Student: What is the target?

Tutor: A DUF2132 domain-containing protein, possibly just one domain of it. The site is largely helical, with glutamates beside aromatic and other nonpolar side chains.

Student: The target sequence is MSKEQPNNPLHGIKLATILEELYLEYGWEELGYALNINAFKNNPTYKSSLKFLRTTPWAREKVEKFYLKNMID

The starting binder, a nanobody, is QVQLVESGGGLVQAGGSLRLSCAASRRTSNIGYTAWFRQAPGKEREFVAKIRVTIGFTTYGDSVKGRFTISRDKGKNTVYLQMDSLKPEDTAVYYCAARERRRSLDSPGEVDYWGQGTQVTVSS

The two are predicted to dock like this:
Amino acid sequence: MSKEQPNNPLHGIKLATILEELYLEYGWEELGYALNINAFKNNPTYKSSLKFLRTTPWAREKVEKFYLKNMID
Amino acid sequence: QVQLVESGGGLVQAGGSLRLSCAASRRTSNIGYTAWFRQAPGKEREFVAKIRVTIGFTTYGDSVKGRFTISRDKGKNTVYLQMDSLKPEDTAVYYCAARERRRSLDSPGEVDYWGQGTQVTVSS
Repeated sequence: MSKEQPNNPLHGIKLATILEELYLEYGWEELGYALNINAFKNNPTYKSSLKFLRTTPWAREKVEKFYLKNMID
Repeated sequence: QVQLVESGGGLVQAGGSLRLSCAASRRTSNIGYTAWFRQAPGKEREFVAKIRVTIGFTTYGDSVKGRFTISRDKGKNTVYLQMDSLKPEDTAVYYCAARERRRSLDSPGEVDYWGQGTQVTVSS
């Protein structure tokens, strides 16, 4: 077997990488709009947003679902 | 290769309306945004409106905000520009433009595809 068969389609992809890729493609304004997350609308930084997602399961789930839908081909 | 085809241009009196359409030659899931630009004779190409096609987020140039509306048809690869309260200053060739989605982008804002343009003429 040459590769793992993950049950989670995000297996092996760090949340930090997900957030970085989304930020580079959309920016905070579009992400705040698309995800309806106030933390992305109120003076966000990469560090503050990552910390928020690590401590807020509902927001992390939104971000991960959005990434799967919009960034994975 | 994606080709963009504009339609709906023409002659209209000041205060009137037109609706432009931009159709892609084929469907593609890799388009990040579609935009409209315009160019009047002797002037540089000016940003008019943008839509992030996957989420529907819209942005407008200051000179058209409140008068123009960009939208899309989710069932087709077509983006629209509704132009209301037209002024002679809106006279220009209107271009559809599109940019592909990128994961690690070093060239933000560059357009990947341009249409050939459609003339809009607003008479006083």

How do they meet?

Tutor: Numbering each chain sequentially, binder K50, R52, R99, R101 and R103 form salt bridges with a target group of acids: E21, E25, E30 and D73. Binder I55 and F57 rest against the surface around target Y26, Y33 and A34. All structures here are computed, so every effect on binding is a prediction, not a measurement.

Student: Take G32A in CDR1, where the glycine only grazes target E25. My claim is that this mutant and the starting design are predicted to bind about equally. True or false?

Tutor: False; the mutant is predicted to bind better and becomes the template, the best design so far. Alanine also just grazes E25, but binder R52 and R99 now pack against it, while I55 loses some packing. The methyl may help indirectly by restricting the loop.

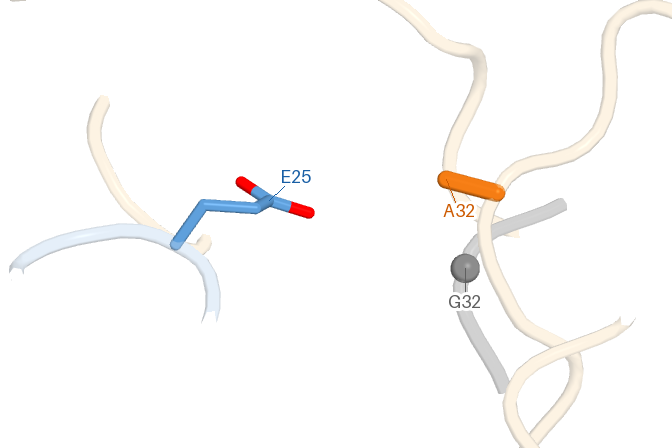
G32A near target E25, with the old side chain gray, the new one orange and target residues blue. The close-ups each come from a single predicted structure, whose polar contacts are dashed; some don't hold up in repeat predictions, and the text doesn't count them.

Student: In CDR3, R102 now brushes target M71. What is R102G likely to do to binding?

Tutor: Likely nothing, so the template stays. The pose shifts and the glycine backbone hydrogen-bonds to target E25, while binder K50 loses its salt bridge to E30. Gains and losses may cancel.

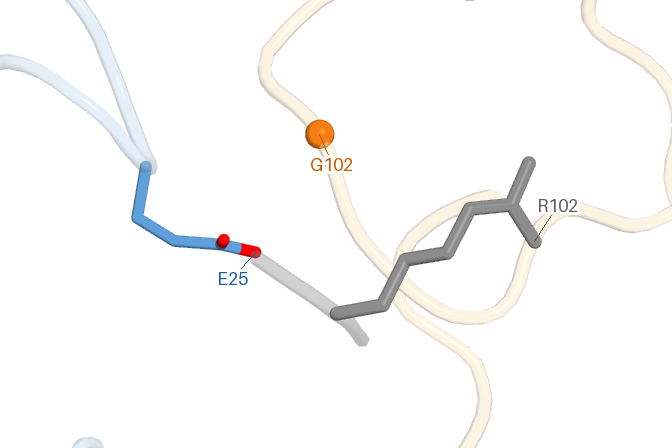
R102G near target E25, with the old binder laid onto the new pose.

Student: The binder's Y33 hardly touches target E25. Should Y33F go into affinity maturation?

Tutor: It is optional; predicted binding seems unaffected, and the template keeps tyrosine. Phenylalanine makes the same marginal contact, suggesting that the hydroxyl contributes little.

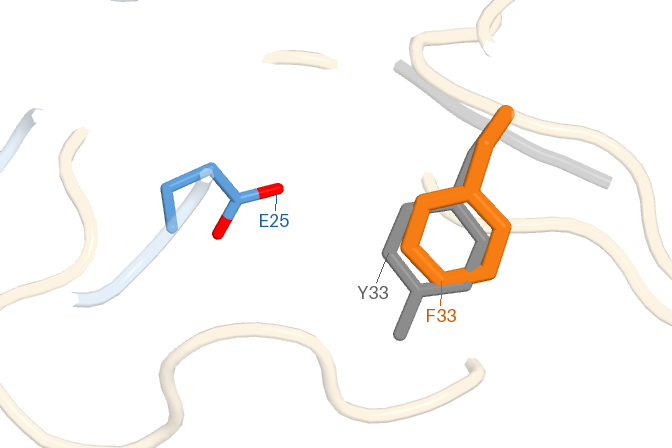
Y33F near target E25.

Student: Now T54N, S104R and S107T together. T54 hydrogen-bonds to target N70, and neither serine has a steady contact. How does this mutant stack up against the template?

Tutor: Ahead of it in predicted binding, so all three are carried forward. N54 hydrogen-bonds to target Y26 as well as N70, R104 just reaches target E21, and T107 makes no lasting contact. Binder R103 loses its bonds to E21 and Y67. An amide suits bridging polar groups, and arginine suits an acidic surface, but no substitution can take the credit alone.

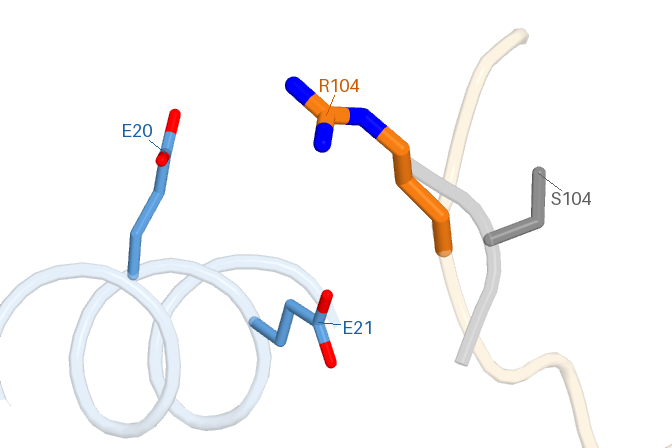
S104R near target E20 and E21.

Student: R52, in CDR2, forms salt bridges with target E25 and E30, hydrogen-bonds to the E25 backbone and packs against Y26. Would R52Y bind less well than the template?

Tutor: Yes, far less well by prediction. No reliable pose emerges, so there are no new contacts to describe. Tyrosine presumably cannot replace a long, positive side chain spanning those glutamates.

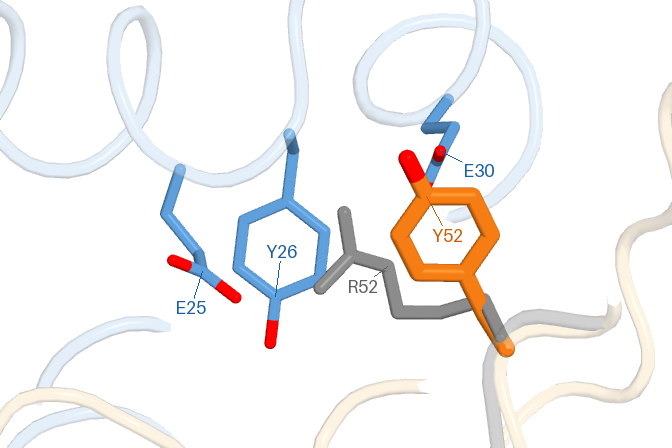
R52Y laid onto the earlier pose, near target E25, Y26 and E30.

Student: Consider R52A, N54D and R101L. R52 holds target E25 and E30, N54 bonds to Y26 and N70, and R101 pairs with D73. Is that combination bad news for binding?

Tutor: Yes, very bad news in the prediction, with no trustworthy placement of the binder. Removing positive charges and adding a negative one probably suits this acidic site poorly, though the blame cannot be apportioned.

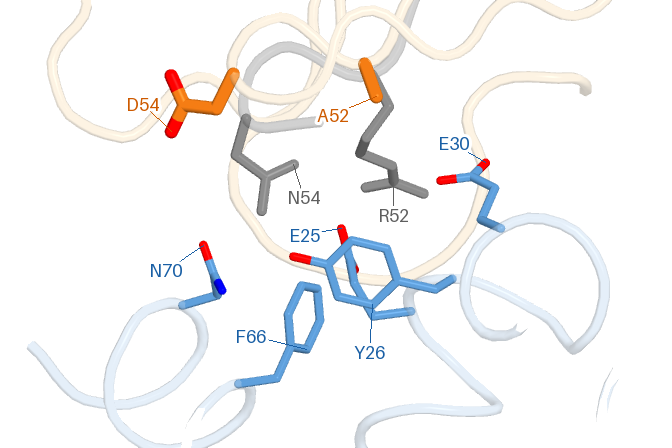
R52A and N54D laid onto the earlier pose, near target E25, Y26, E30 and N70.

Student: L105 in CDR3 has no steady target contact. I claim that L105A and the template are predicted to bind about equally. True or false?

Tutor: False; the mutant is predicted to bind better and is the new template. A105 packs against target E21, binder P108 against target L24, and binder R101 bonds to the backbone of N70. The smaller side chain may let the loop settle closer.

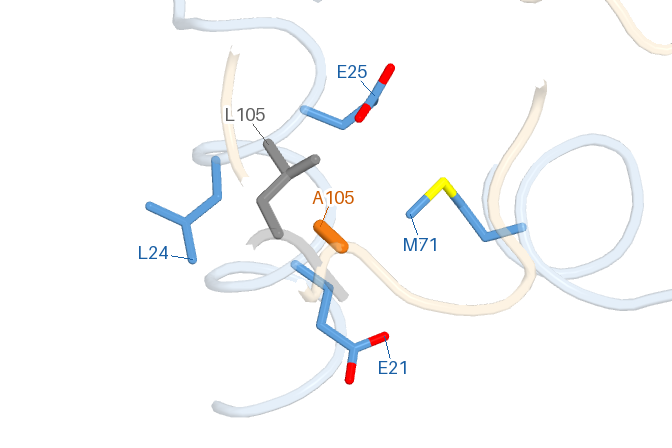
L105A near target E21, L24, E25 and M71.

Student: In this template, the binder's Y33 has no lasting contact with the target. What is Y33F likely to do here?

Tutor: Likely nothing, and it is not adopted. Phenylalanine stays out of contact too. Binder A105 loses its packing on target E21 and R101 its bond to the K69 backbone, apparently at little cost.

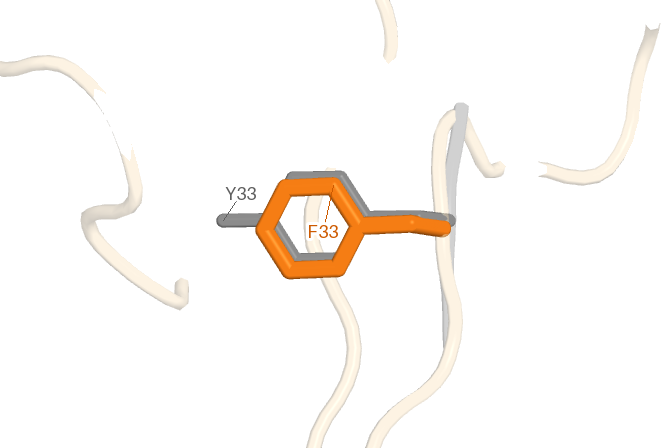
Y33F, with no target residue close enough to be drawn.

Student: N54 bonds to target Y26 and N70, R104 now forms a salt bridge with E21, and P108 rests on L24. Should N54T, R104S and P108G go forward together?

Tutor: No; they seem to undermine predicted binding severely, leaving no dependable pose. Earlier templates managed with T54 and S104, which casts suspicion on glycine loosening the loop. But the background has changed, and P108G is not isolated.

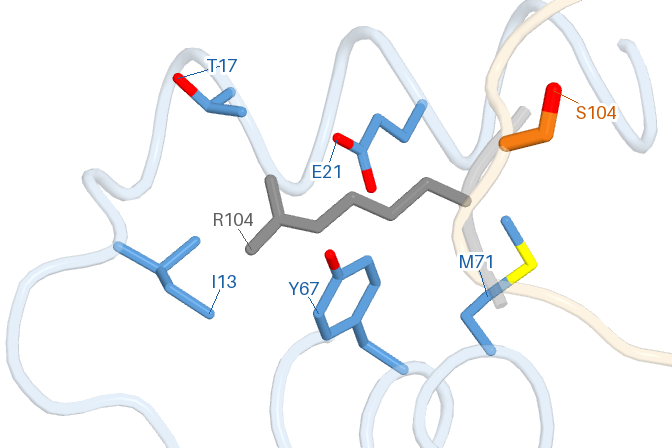
R104S near target T17, E21, Y67 and M71.

Student: F57 in CDR2 lies against target E29, E30 and Y33. How does F57S compare with the template?

Tutor: Far behind it in predicted binding, and the pose becomes uncertain. Serine is probably too small and polar to cover the target's tyrosine ring and the glutamates' carbon stems.

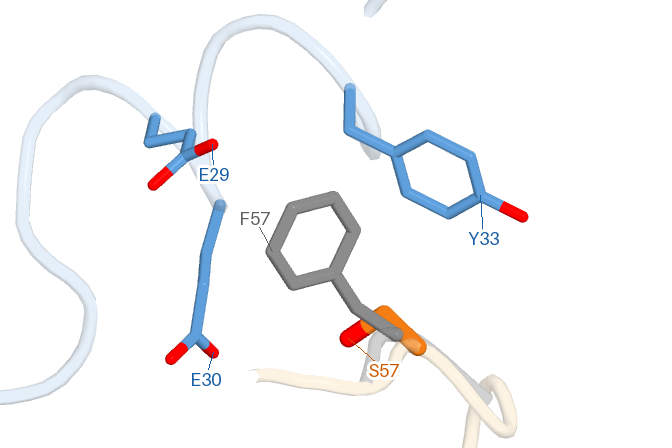
F57S laid onto the earlier pose, near target E29, E30 and Y33.

Student: Nearby, I55 packs against target Y33, A34 and F66. Would I55Y bind less well?

Tutor: Yes, it is expected to bind less well. Tyrosine keeps those partners and adds a hydrogen bond to target E30. However, binder K50 loses its salt bridge to E30, R52 its packing there, and N54 its bond to target Y26. The larger ring may crowd its neighbors, so an added hydrogen bond need not be a net gain.

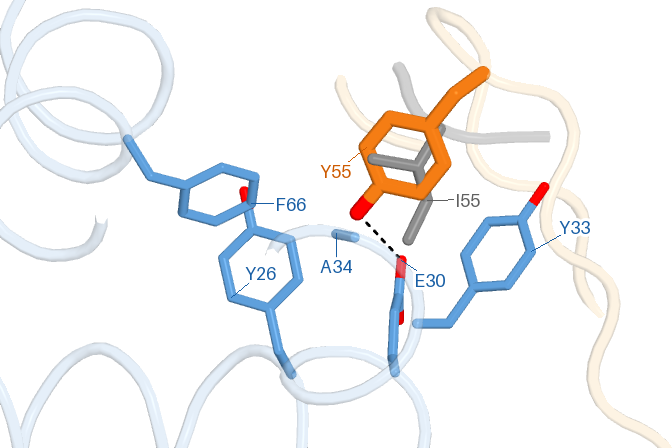
I55Y among target Y26, E30, Y33, A34 and F66.

Student: R102 now lightly touches target E25, N70 and M71. Is R102G bad news on this template?

Tutor: No, the prediction is good news, and this mutant becomes the template. Glycine only skims M71, but binder R103 regains its salt bridge to target E21 and hydrogen bond to Y67, and packs against I72. Binder R104 gives up its bridge to E21. Glycine may free the backbone to position R103. Since the same substitution was neutral earlier, its value seems to depend on the surrounding sequence.

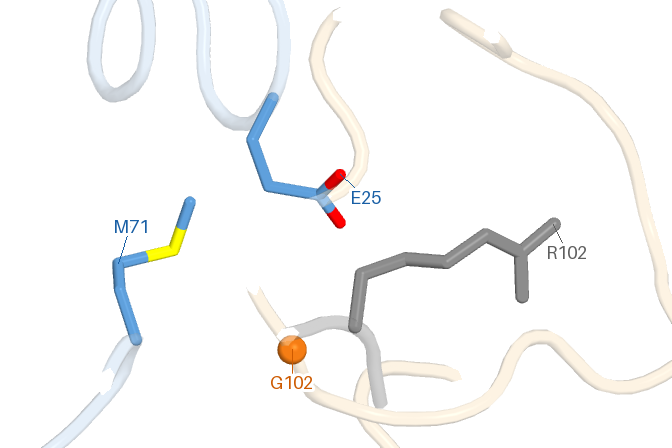
R102G near target E25 and M71.

Student: F57 still covers target E29, E30 and Y33. My claim is that F57N leaves predicted binding about the same. True or false?

Tutor: False; it is predicted to bind far worse, with no convincing pose. Asparagine is larger than serine but fares similarly, which suggests this patch needs a broad nonpolar face.

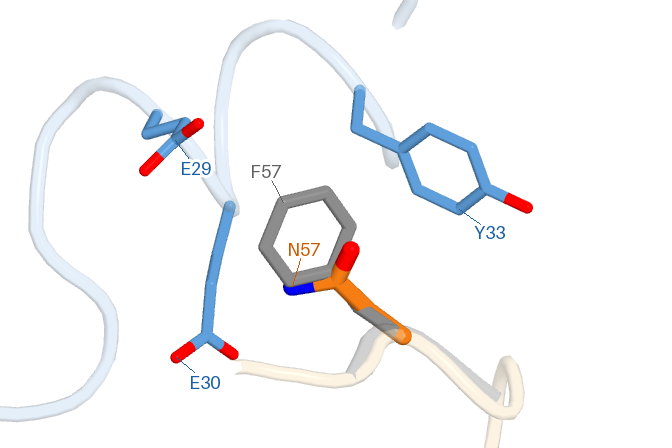
F57N laid onto the earlier pose, near target E29, E30 and Y33.

Student: R52 still bridges target E25 and E30 and leans on Y26. What is R52Y likely to do with CDR3 altered?

Tutor: Likely diminish binding greatly. Again the binder cannot be placed reliably, so the CDR3 gains apparently cannot make up for this arginine.

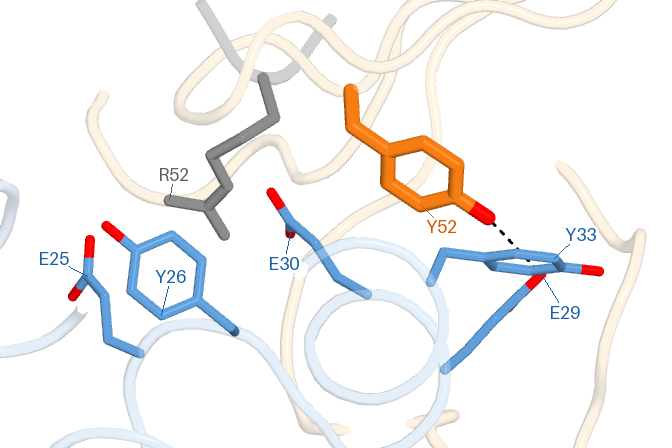
R52Y near target E25, Y26, E29, E30 and Y33.

Student: G102 makes only glancing contact with target M71. Should G102I go into affinity maturation?

Tutor: No; it seems to weaken predicted binding sharply. Isoleucine finds no steady partner, binder R103 loses its bonds to target E21 and Y67, and R101 its bond to the D73 backbone. Arginine was tolerated here, so size alone is an unlikely cause. Branching next to the backbone may restrict the loop's shape.

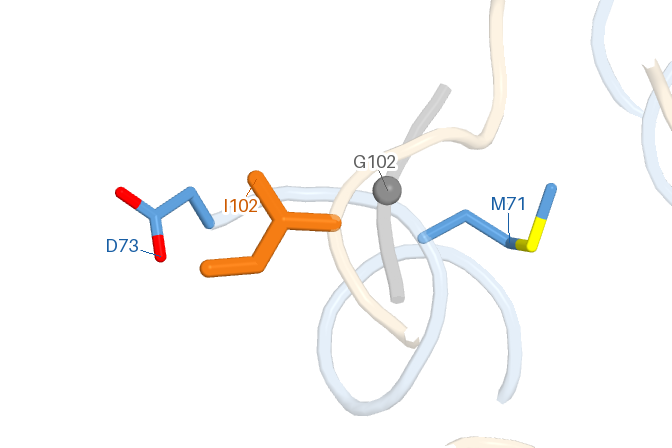
G102I near target M71 and D73.

Student: Next, Y33R, N54D and R99K. Binder Y33 grazes target E25, N54 bonds to Y26 and N70, and R99 packs and forms a salt bridge with E25. Where does this mutant stand against the template?

Tutor: Far behind in predicted binding. The pose shifts, and R33 pairs with target E30 and bonds to the E25 and Y26 backbones, while binder K50 loses E30. D54 keeps Y26 but drops N70, and K99 has no stable contact. Lysine may lack the reach and broad charged tip of arginine, though any of these substitutions could be responsible.

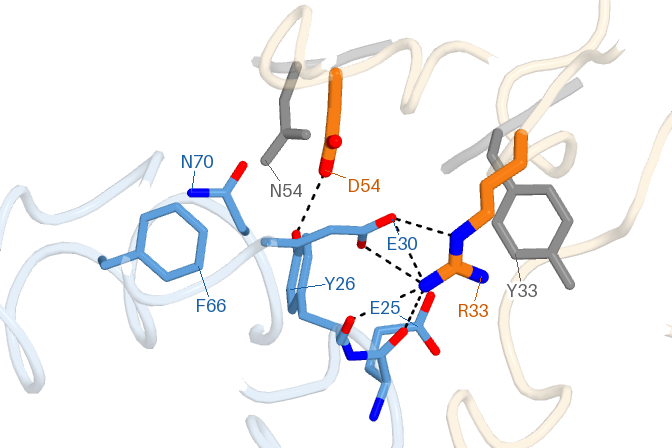
N54D and Y33R near target E25, Y26, E30 and N70.

Student: P108 now only just touches target L24. Would P108L bind less well than the template?

Tutor: Yes, much less well in the prediction. Leucine packs against target E21 and L24, while binder R99 loses its packing on E25. Those contacts hardly explain so large a drop. Proline may be holding CDR3 in shape, which would also fit the mutant containing P108G.

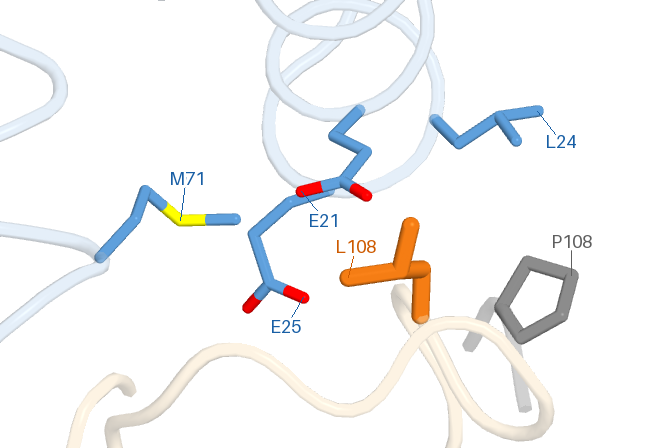
P108L near target E21, L24, E25 and M71.

Student: Take Y33S, I55E and F57I. Binder Y33 brushes target E25, I55 sits on target Y33, A34 and F66, and F57 on target E29, E30 and Y33. Is this bad news?

Tutor: Yes, predicted binding falls steeply and no credible pose remains. A charge on the nonpolar patch and the loss of the ring at 57 are both plausible causes, but their effects are not separated.

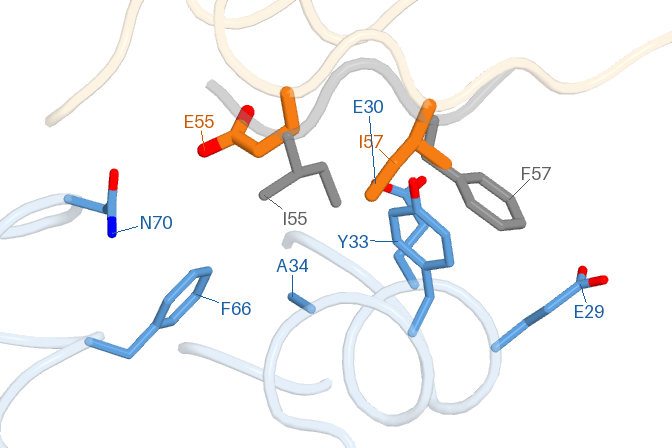
I55E and F57I laid onto the earlier pose, near target E30, Y33, A34 and F66.

Student: Which design is best overall?

Tutor: The template carrying G32A, T54N, R102G, S104R, L105A and S107T. It is predicted to bind far better than the start, with a confidently modeled interface.

Its sequence is QVQLVESGGGLVQAGGSLRLSCAASRRTSNIAYTAWFRQAPGKEREFVAKIRVNIGFTTYGDSVKGRFTISRDKGKNTVYLQMDSLKPEDTAVYYCAARERGRRADTPGEVDYWGQGTQVTVSS

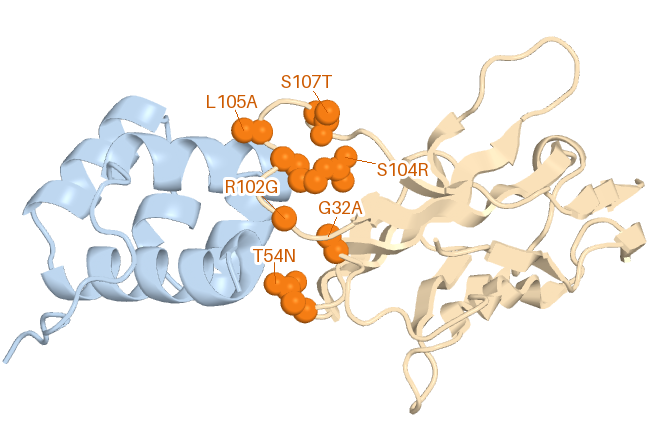
The final complex, with the target pale blue, the binder pale orange and side chains that differ from the start as orange spheres.

Student: So what does this target want from a binder?

Tutor: The predictions favor positive side chains facing its glutamates, above all binder R52 between target E25 and E30. Binder K50 also meets E30, R99 meets E25 and R103 meets E21, while R101 bonds to the backbone at K69 and D73. Alongside these, they favor nonpolar CDR2 packing: phenylalanine at 57 against target Y33, and isoleucine at 55 against target A34 and F66. Asparagine at 54 fits between target Y26 and N70, though its benefit is not isolated.

In the binder's loops, they favor alanine at 32 and 105, proline at 108 and, in the final context, glycine at 102. They argue against replacing R52, small polar residues at 57, tyrosine at 55, isoleucine at 102 and leucine at 108. Acids at 54 or 55 also look unpromising, although they appear only in combinations.